The target is a ketosteroid isomerase-like protein from Enterovirga.

Target sequence: MVTKSEVEALLRAAYAARQRGDLDEVMGFFGEGAHFSVSGSAAASPVPTVASGSAAICEVLRRLVSAFEFKEATIVSLVVDGAEAAVHWHVHVRSLATGEEAETDILDMLRIEDGRIVSLRQFADTALINRLLGR

Starting minibinder sequence: RTRYRMTARRVLDQFGNPLVLAALTSEDGKNTIDLFYPPDIPLKMDRISELAREIGDDELVDIIPVGIDDSPPVTYNPFQ

In silico complex, binder last:
């Protein structure tokens, strides 16, 4: 059982690793059978994705890190309630494929068990993501 | 290279909206990637395979198409 303060520290470290694109460090924050998803309407915008398991999550995250550089990232708000957390962060992104840049907000809904992320559901501006990829 | 077996089918999300699901499962069953596409995409293996290969580096991910399930849609909850 981890305290609220310990969850906050864990999350700040995880998001710092994500900003640097340090995939090995990021993967160290996930539990073995964790889930990672990007939400959205498959009918209208970029494809939502659900990955389960460390290798699957690593592959999806590796694609994101290879596609987008986070030039700046700031946690705007971090809320912890028991095993659940919400992280609102603001990012300045650059598409490595097109060179286009934008600022946008991302909201992550997380569940933490035994000091590891076991679920991360990400909500982002999927229309902007498509535009940054030249779609 | 992680090897994923892929099946595809029509599903409904938990709100009843139709989608096409490409479900990728690693050989040991421990890793899955679920990809979702608009409901008007033809449920054809060559089309779905083409779309699914966008998820990773060909040198790190190997997708083996297994089959199309053309049964009526079932409900899928991507938040679980």
């Amino acid at each position: 059982m981890v305290t609220k303060s310990e969850v906050e520290a864990l999350l700040r470290a995880a998001y710092a690793a994500r900003q640097r694109g340090d995939l090995d460090e990021v993967m160290g924050f996930f539990g073995e059978g964790a889930h990672f998803s990007v939400s959205g309407s498959a009918a209208a915008s970029p494809v939502p994705t659900v990955a389960s398991g460390s290798a699957a999550i690593c592959e999806v995250l590796r694609r994101l890190v290879s596609a987008f550089e986070f030039k700046e990232a700031t946690i705007v708000s971090l809320v912890v309630d028991g095993a659940e957390a919400a992280v609102h962060w603001h990012v300045h992104v650059r598409s490595l494929a097109t060179g286009e840049e934008a600022e946008t907000d991302i909201l992550d809904m997380l569940r933490i068990e035994d000091g590891r992320i076991v679920s991360l559901r990400q909500f982002a501006d999927t229309a902007l993501i498509n535009r940054l990829l030249g779609r | 290279r992680t090897r994923y077996r892929m099946t595809a089918r029509r599903v409904l999300d938990q709100f009843g909206n139709p989608l096409v699901l490409a479900a990728l499962t690693s050989e040991d069953g421990k890793n899955t990637i679920d990809l979702f596409y608009p409901p008007d995409i033809p449920l054809k293996m060559d089309r779905i395979s083409e779309l699914a290969r966008e998820i990773g580096d060909d040198e790190l991910v190997d997708i083996i198409p297994v089959g199309i399930d053309d049964s009526p849609p079932v409900t899928y909850n991507p938040f679980q």

All structures and binding outcomes described here are computational predictions, and none comes from an assay.

## Variant 1: N31L, E54S

The predicted outcome of binder replacements N31L and E54S is a large loss of binding. In the starting design, N31 in strand 3 hydrogen-bonds to the backbone of target S54, A55 and A56, while E54 in helix 1 makes a backbone hydrogen bond to target R63. The variant has no reliable pose. Leucine cannot reproduce the asparagine's bonds, a likely but unisolated cause. The starting design remains the template for further replacements.

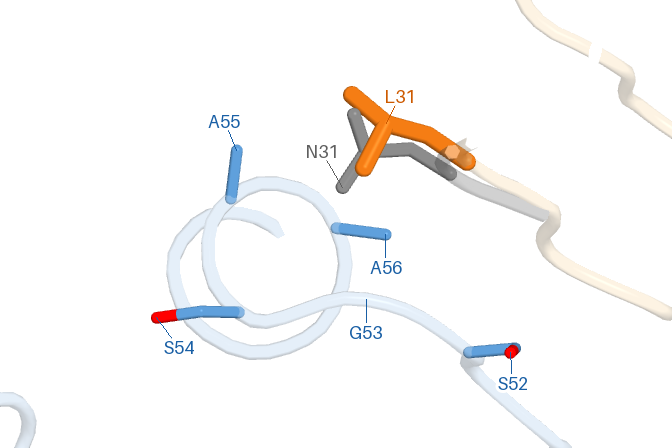
N31L beside target S52 to A56, with the old side chain gray, the new one orange and target residues blue. In every panel, a dashed line is a polar contact in that particular model; a bond that most other predictions lack is treated as absent in the text.

## Variant 2: K30L, P65E

K30L with P65E is predicted to be favorable for binding. Both lie in loops: position 30 only grazes target S52 and G53 with either side chain, and position 65 has no persistent contact. Elsewhere, binder T2 and Y4 gain hydrogen bonds to target E59, and P38 leaves target A43. Any benefit appears indirect. This variant becomes the template.

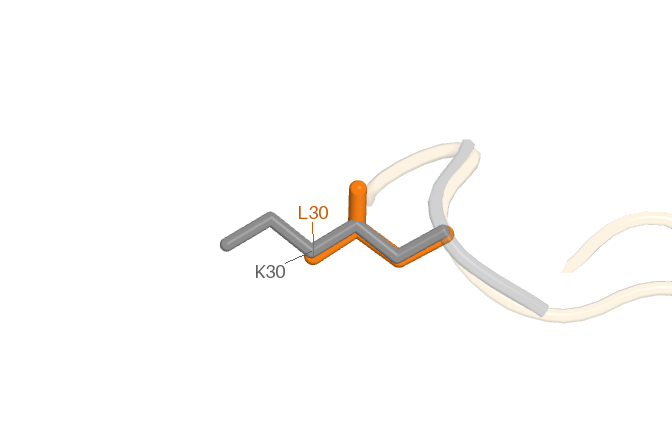
K30L, with no target residue close enough to be drawn.

## Variant 3: F36M, L60G, F79L

Computationally, the binder carrying F36M, L60G and F79L compares unfavorably with the template. F36 in strand 3 rests against target A42, whereas methionine only brushes A42 and T49. G60 loses a marginal contact with target R62, L79 still meets target R121, and binder I33 leaves target V60. Looser packing may explain the loss, and the template is kept.

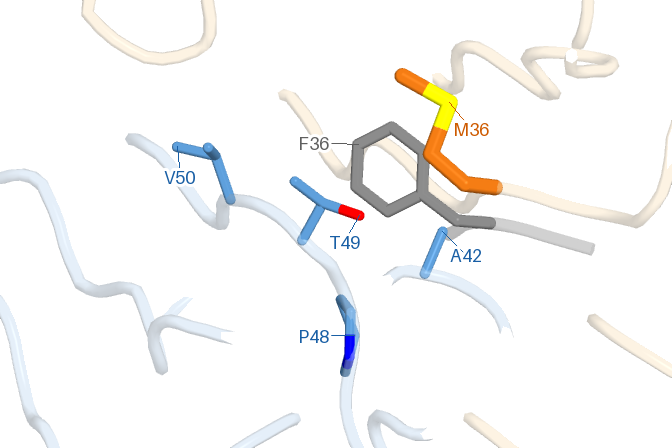
F36M near target A42, P48, T49 and V50.

## Variant 4: L19M, I33M, F36H

With L19M, I33M and F36H installed, the binder is expected to be about equivalent to the template. M19 keeps target A42 but loses A43, M33 preserves the isoleucine's contacts with target A56 and V60, and H36 adds target P48 to A42. A flexible aliphatic chain thus seems tolerated at position 33. The template is unchanged.

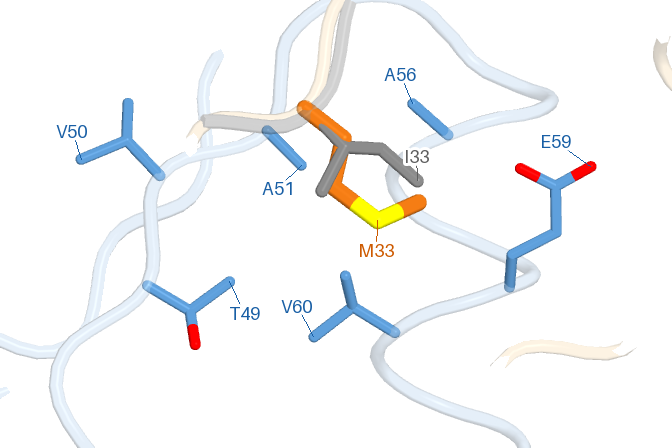
I33M near target A51, A56, E59 and V60.

## Variant 5: I33R, F36M

According to the prediction, the I33R, F36M variant binds far worse than the template. It yields no dependable pose and is dropped. Arginine would put a charge where isoleucine meets nonpolar target A56 and V60. Because variant 3 retains a pose with F36M, I33R is the likelier cause.

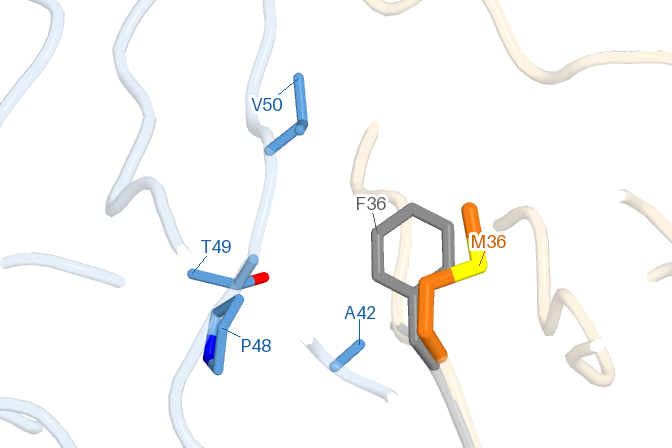
F36M near target A42, P48, T49 and V50, with the variant laid onto the template's pose.

## Variant 6: I33Y, L35W

Together, I33Y and L35W make the modelled binder bind far worse. In the template, I33 sits against target A56 and V60, and L35 skims target T49. The variant cannot be placed with confidence, perhaps because two bulky rings crowd strand 3, whose backbone pairs with target V50 and S52. Neither is kept.

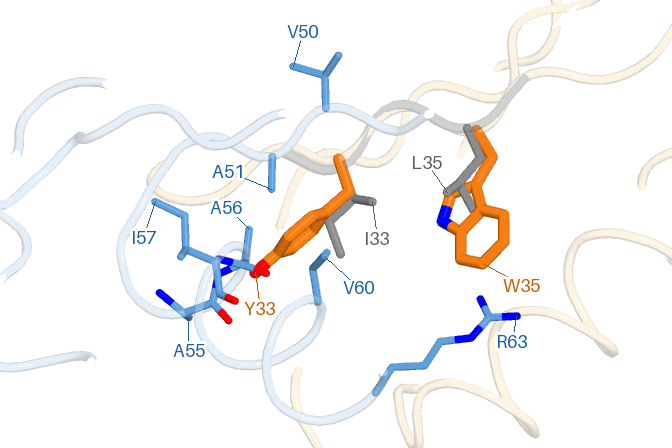
I33Y and L35W near target V50, A56, V60 and R63, with the variant laid onto the template's pose.

## Variant 7: F36I, F79Q

The computed outcome of F36I and F79Q is a loss of binding. I36 keeps target A42 and adds T49, while Q79 still meets target R121. Strand 3 gains contacts with target P48 and T49, but binder I33 leaves target V60 and L19 leaves target A42. The new contacts apparently do not offset these losses, and the template stays.

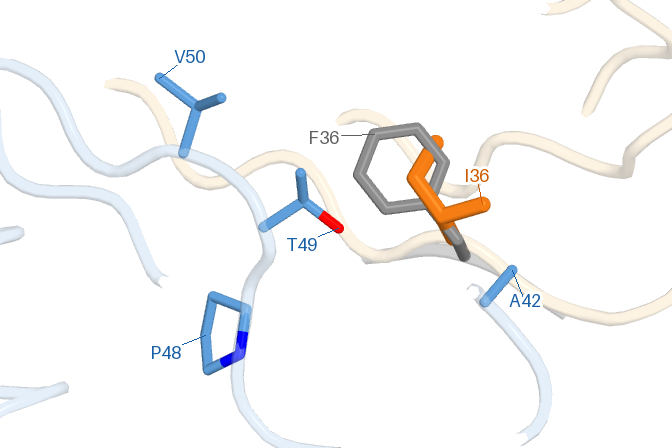
F36I near target A42, P48, T49 and V50.

## Variant 8: T32S, E59R

T32S with E59R is favorable for predicted binding. S32 preserves the backbone pairing with target S52. Binder E59 in helix 1 forms a salt bridge with target R63 and a backbone hydrogen bond to R62. Arginine instead hydrogen-bonds to the backbone of target P46 and lies against R63, which may offset their like charges. Binder I33 loses target V60. Neither replacement is isolated, and both enter the template.

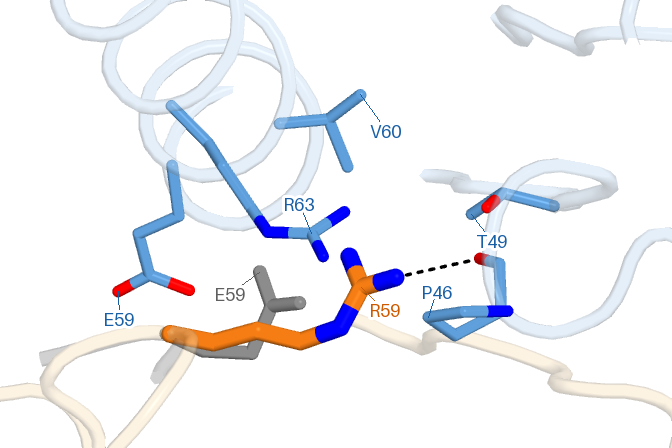
Binder E59R near target P46, V60 and R63.

## Variant 9: L30K, R59F, N77R

Computationally, the binder carrying L30K, R59F and N77R compares favorably with the template. F59 gives up the bond to target P46 but covers target V60 and R63, plausibly adding nonpolar packing while removing charge repulsion. The restored K30 remains peripheral, and position 77 stays off the target. Binder I33 regains target V60, and F79 reaches target V50. All three replacements are carried forward.

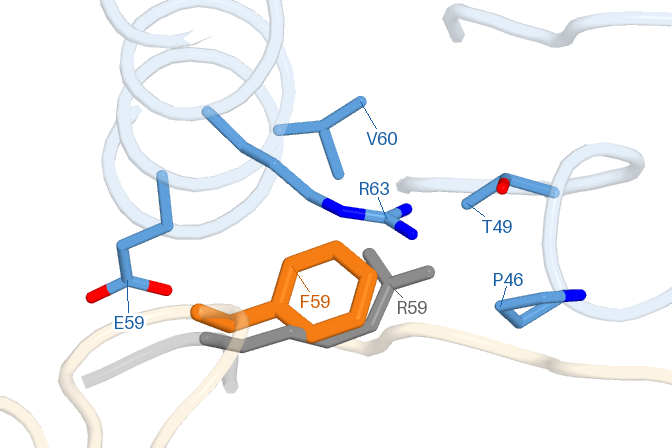
Binder R59F near target P46, V60 and R63.

## Variant 10: L19V, I33Y, V61A

With L19V, I33Y and V61A installed, the binder is expected to be far inferior. V19 sits more firmly on target A42, and Y33 adds target A51 to A56 and V60. However, A61 loses the valine's contact with target E59, as binder T2 and Y4 lose their hydrogen bonds to it. Release of that glutamate may outweigh the added packing. The template is retained.

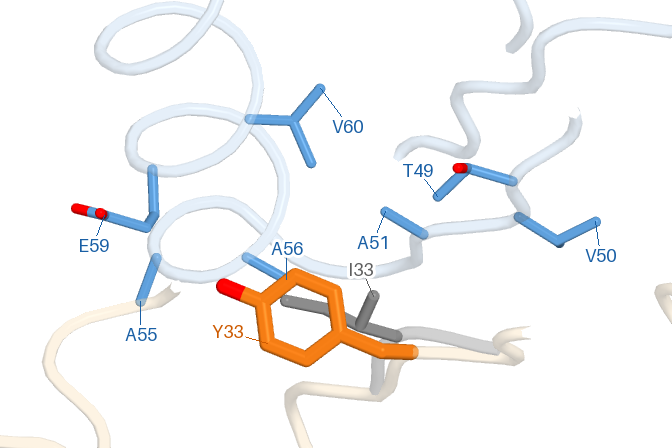
I33Y near target A51, A56, E59 and V60.

## Variant 11: L35F, F36L, P38Q

According to the prediction, the L35F, F36L, P38Q variant binds far worse than the template. The pose changes: position 35 moves from target T49 to V50, and position 38 from target A42 to S52 and G53. L36 abandons the phenylalanine's site and pairs with the backbone of target V50 and S52. This suggests a less suitable strand register, and the variant is dropped.

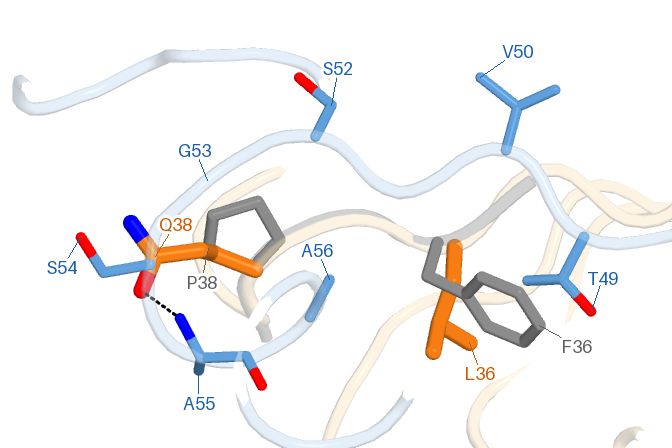
F36L and P38Q near target V50, S52, G53 and A56, with the old binder laid onto the new pose.

## Variant 12: L19W, P38I

L19W and P38I make the binder bind worse in the model. In strand 2, W19 turns a glancing contact with target A42 into packing against S41 and A42, while loop position 38 shifts from target A42 to A43. Binder F36 and P78 both lose target V50, suggesting that bulk here disturbs packing elsewhere. The template stands.

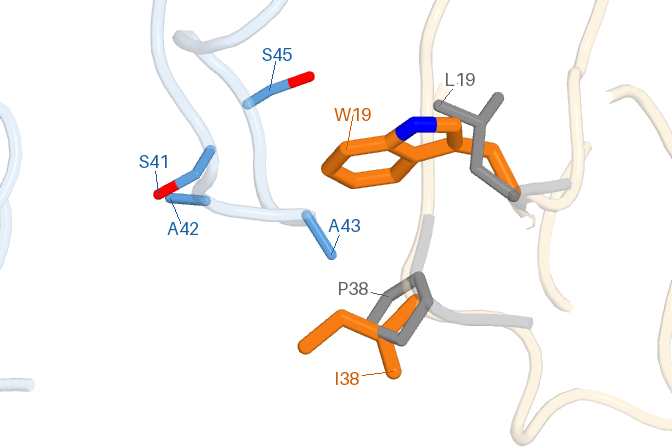
L19W and P38I near target S41, A42, A43 and S45.

## Variant 13: S32T, F59R

The predicted outcome of S32T and F59R is a large loss of binding. Position 32 keeps its backbone bond to target S52, but R59 loses target V60 and contacts only R63, without the P46 bond of variant 8. This supports a role for the aromatic ring, although S32T may contribute. Neither is adopted.

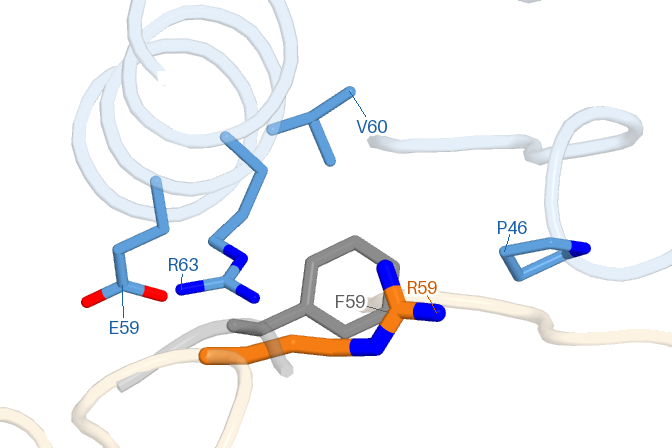
Binder F59R near target P46, E59, V60 and R63.

## Variant 14: Y37H, F59Y

Y37H with F59Y is predicted to be roughly neutral for binding. Y59 keeps the ring against target V60 and R63 and adds a hydrogen bond to R63. H37 loses the tyrosine's contact with target S45, and binder F36 loses target S45, P48 and V50, while N17 and L19 reach target A43. Gains and losses may cancel. The template is unchanged.

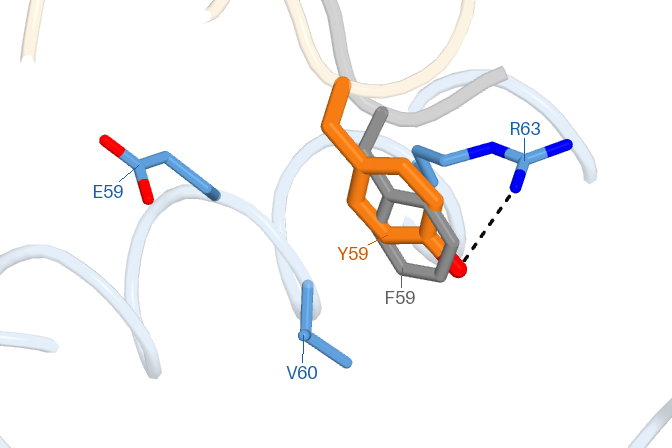
Binder F59Y near target E59, V60 and R63.

## Variant 15: T2I, Y4H

Computationally, the binder carrying T2I and Y4H compares very unfavorably with the template. T2 and Y4 both hydrogen-bond to target E59, whereas I2 only grazes target A55 and H4 makes no lasting contact. Binder F36 also loses its bond to target S45. The carboxylate probably benefits from hydroxyl donors, and the template keeps them.

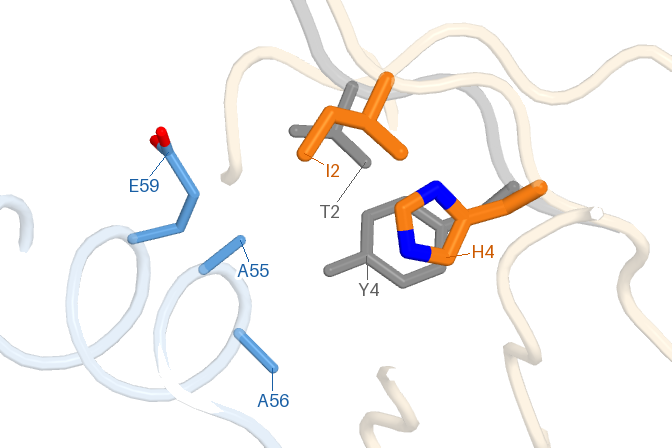
T2I and Y4H near target A55, A56 and E59.

## Variant 16: D34M, F79N

With D34M and F79N installed, the binder is expected to be inferior. M34 keeps the backbone pairing with target V50 and adds packing there. N79 loses the phenylalanine's contacts with target H35 and V50, and binder F36 and P78 also leave V50. Methionine seemingly cannot replace this nonpolar cover, and the variant is dropped.

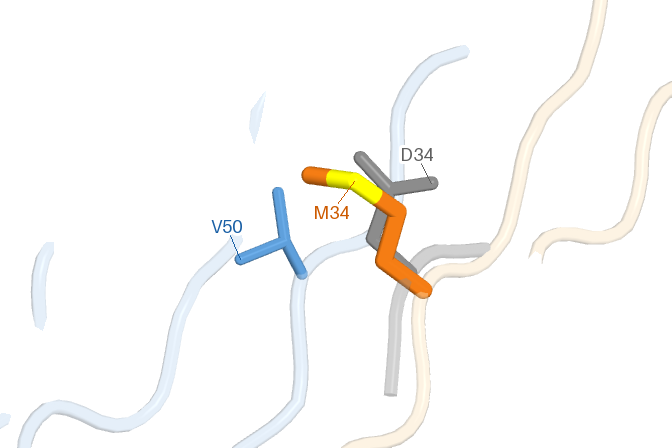
D34M beside target V50.

## Variant 17: I33Y, L35H

According to the prediction, the I33Y, L35H variant binds far worse than the template. Y33 extends its packing to target P48, A51 and E59 and hydrogen-bonds to A56 and E59. H35 moves from target T49 to P48, and binder F36 loses target S45, P48 and V50. The added contacts may come at the cost of displacing strand 3. The template is kept.

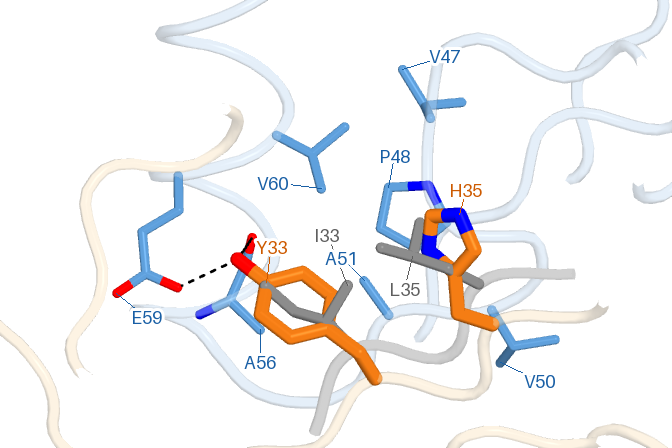
I33Y and L35H near target P48, A51, A56, E59 and V60.

## Variant 18: I33W, F79T

I33W and F79T make the modelled binder bind far worse. W33 gains target P48, A51 and a hydrogen bond to E59 but loses V60, and T79 leaves target H35 and V50. Binder L35 shifts from target T49 to P48, and F36 loses target S45 and P48, again suggesting a displaced strand. Neither replacement is kept.

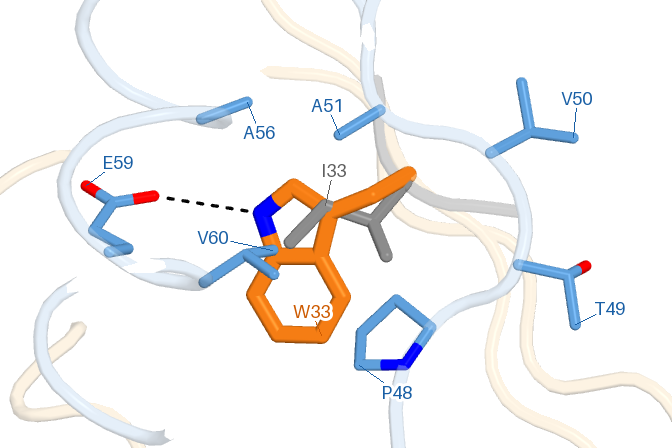
I33W near target P48, A51, A56, E59 and V60.

## Final design

The best design is variant 9, predicted to bind far better than the start, with a confidently modelled interface. Its net replacements are T32S, E59F, P65E and N77R.

Final sequence: RTRYRMTARRVLDQFGNPLVLAALTSEDGKNSIDLFYPPDIPLKMDRISELAREIGDDFLVDIIEVGIDDSPPVTYRPFQ

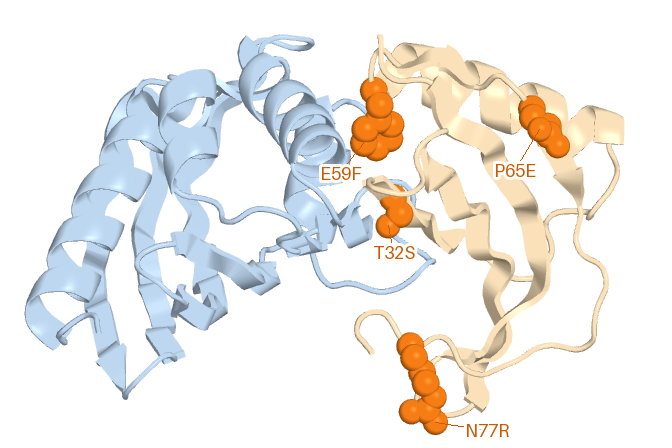
The final complex, with the target pale blue, the binder pale orange and side chains that differ from the start as orange spheres.

## What the predictions favor

The predictions favor a binder strand that pairs with target S52 and V50 through the backbone of positions 32 and 34, with N31 bonding to the backbone of target S54 to A56. Position 33 suits a medium aliphatic chain, isoleucine or methionine, against target A56 and V60. Binder position 59 suits an aromatic ring over target V60 and R63, and hydroxyl-bearing T2 and Y4 suit target E59. Binder F36 covers target A42 and P48 to V50, although histidine appears tolerated, and F79 covers target H35 and V50.

The predictions disfavor variants that put arginine or a large aromatic at position 33, replace F79, remove the hydrogen bonds of N31 or of T2 and Y4, or shift the strand register. Because replacements are always combined, these single-position preferences remain inferences. Added local contacts often fail to improve predicted binding when existing ones are lost nearby.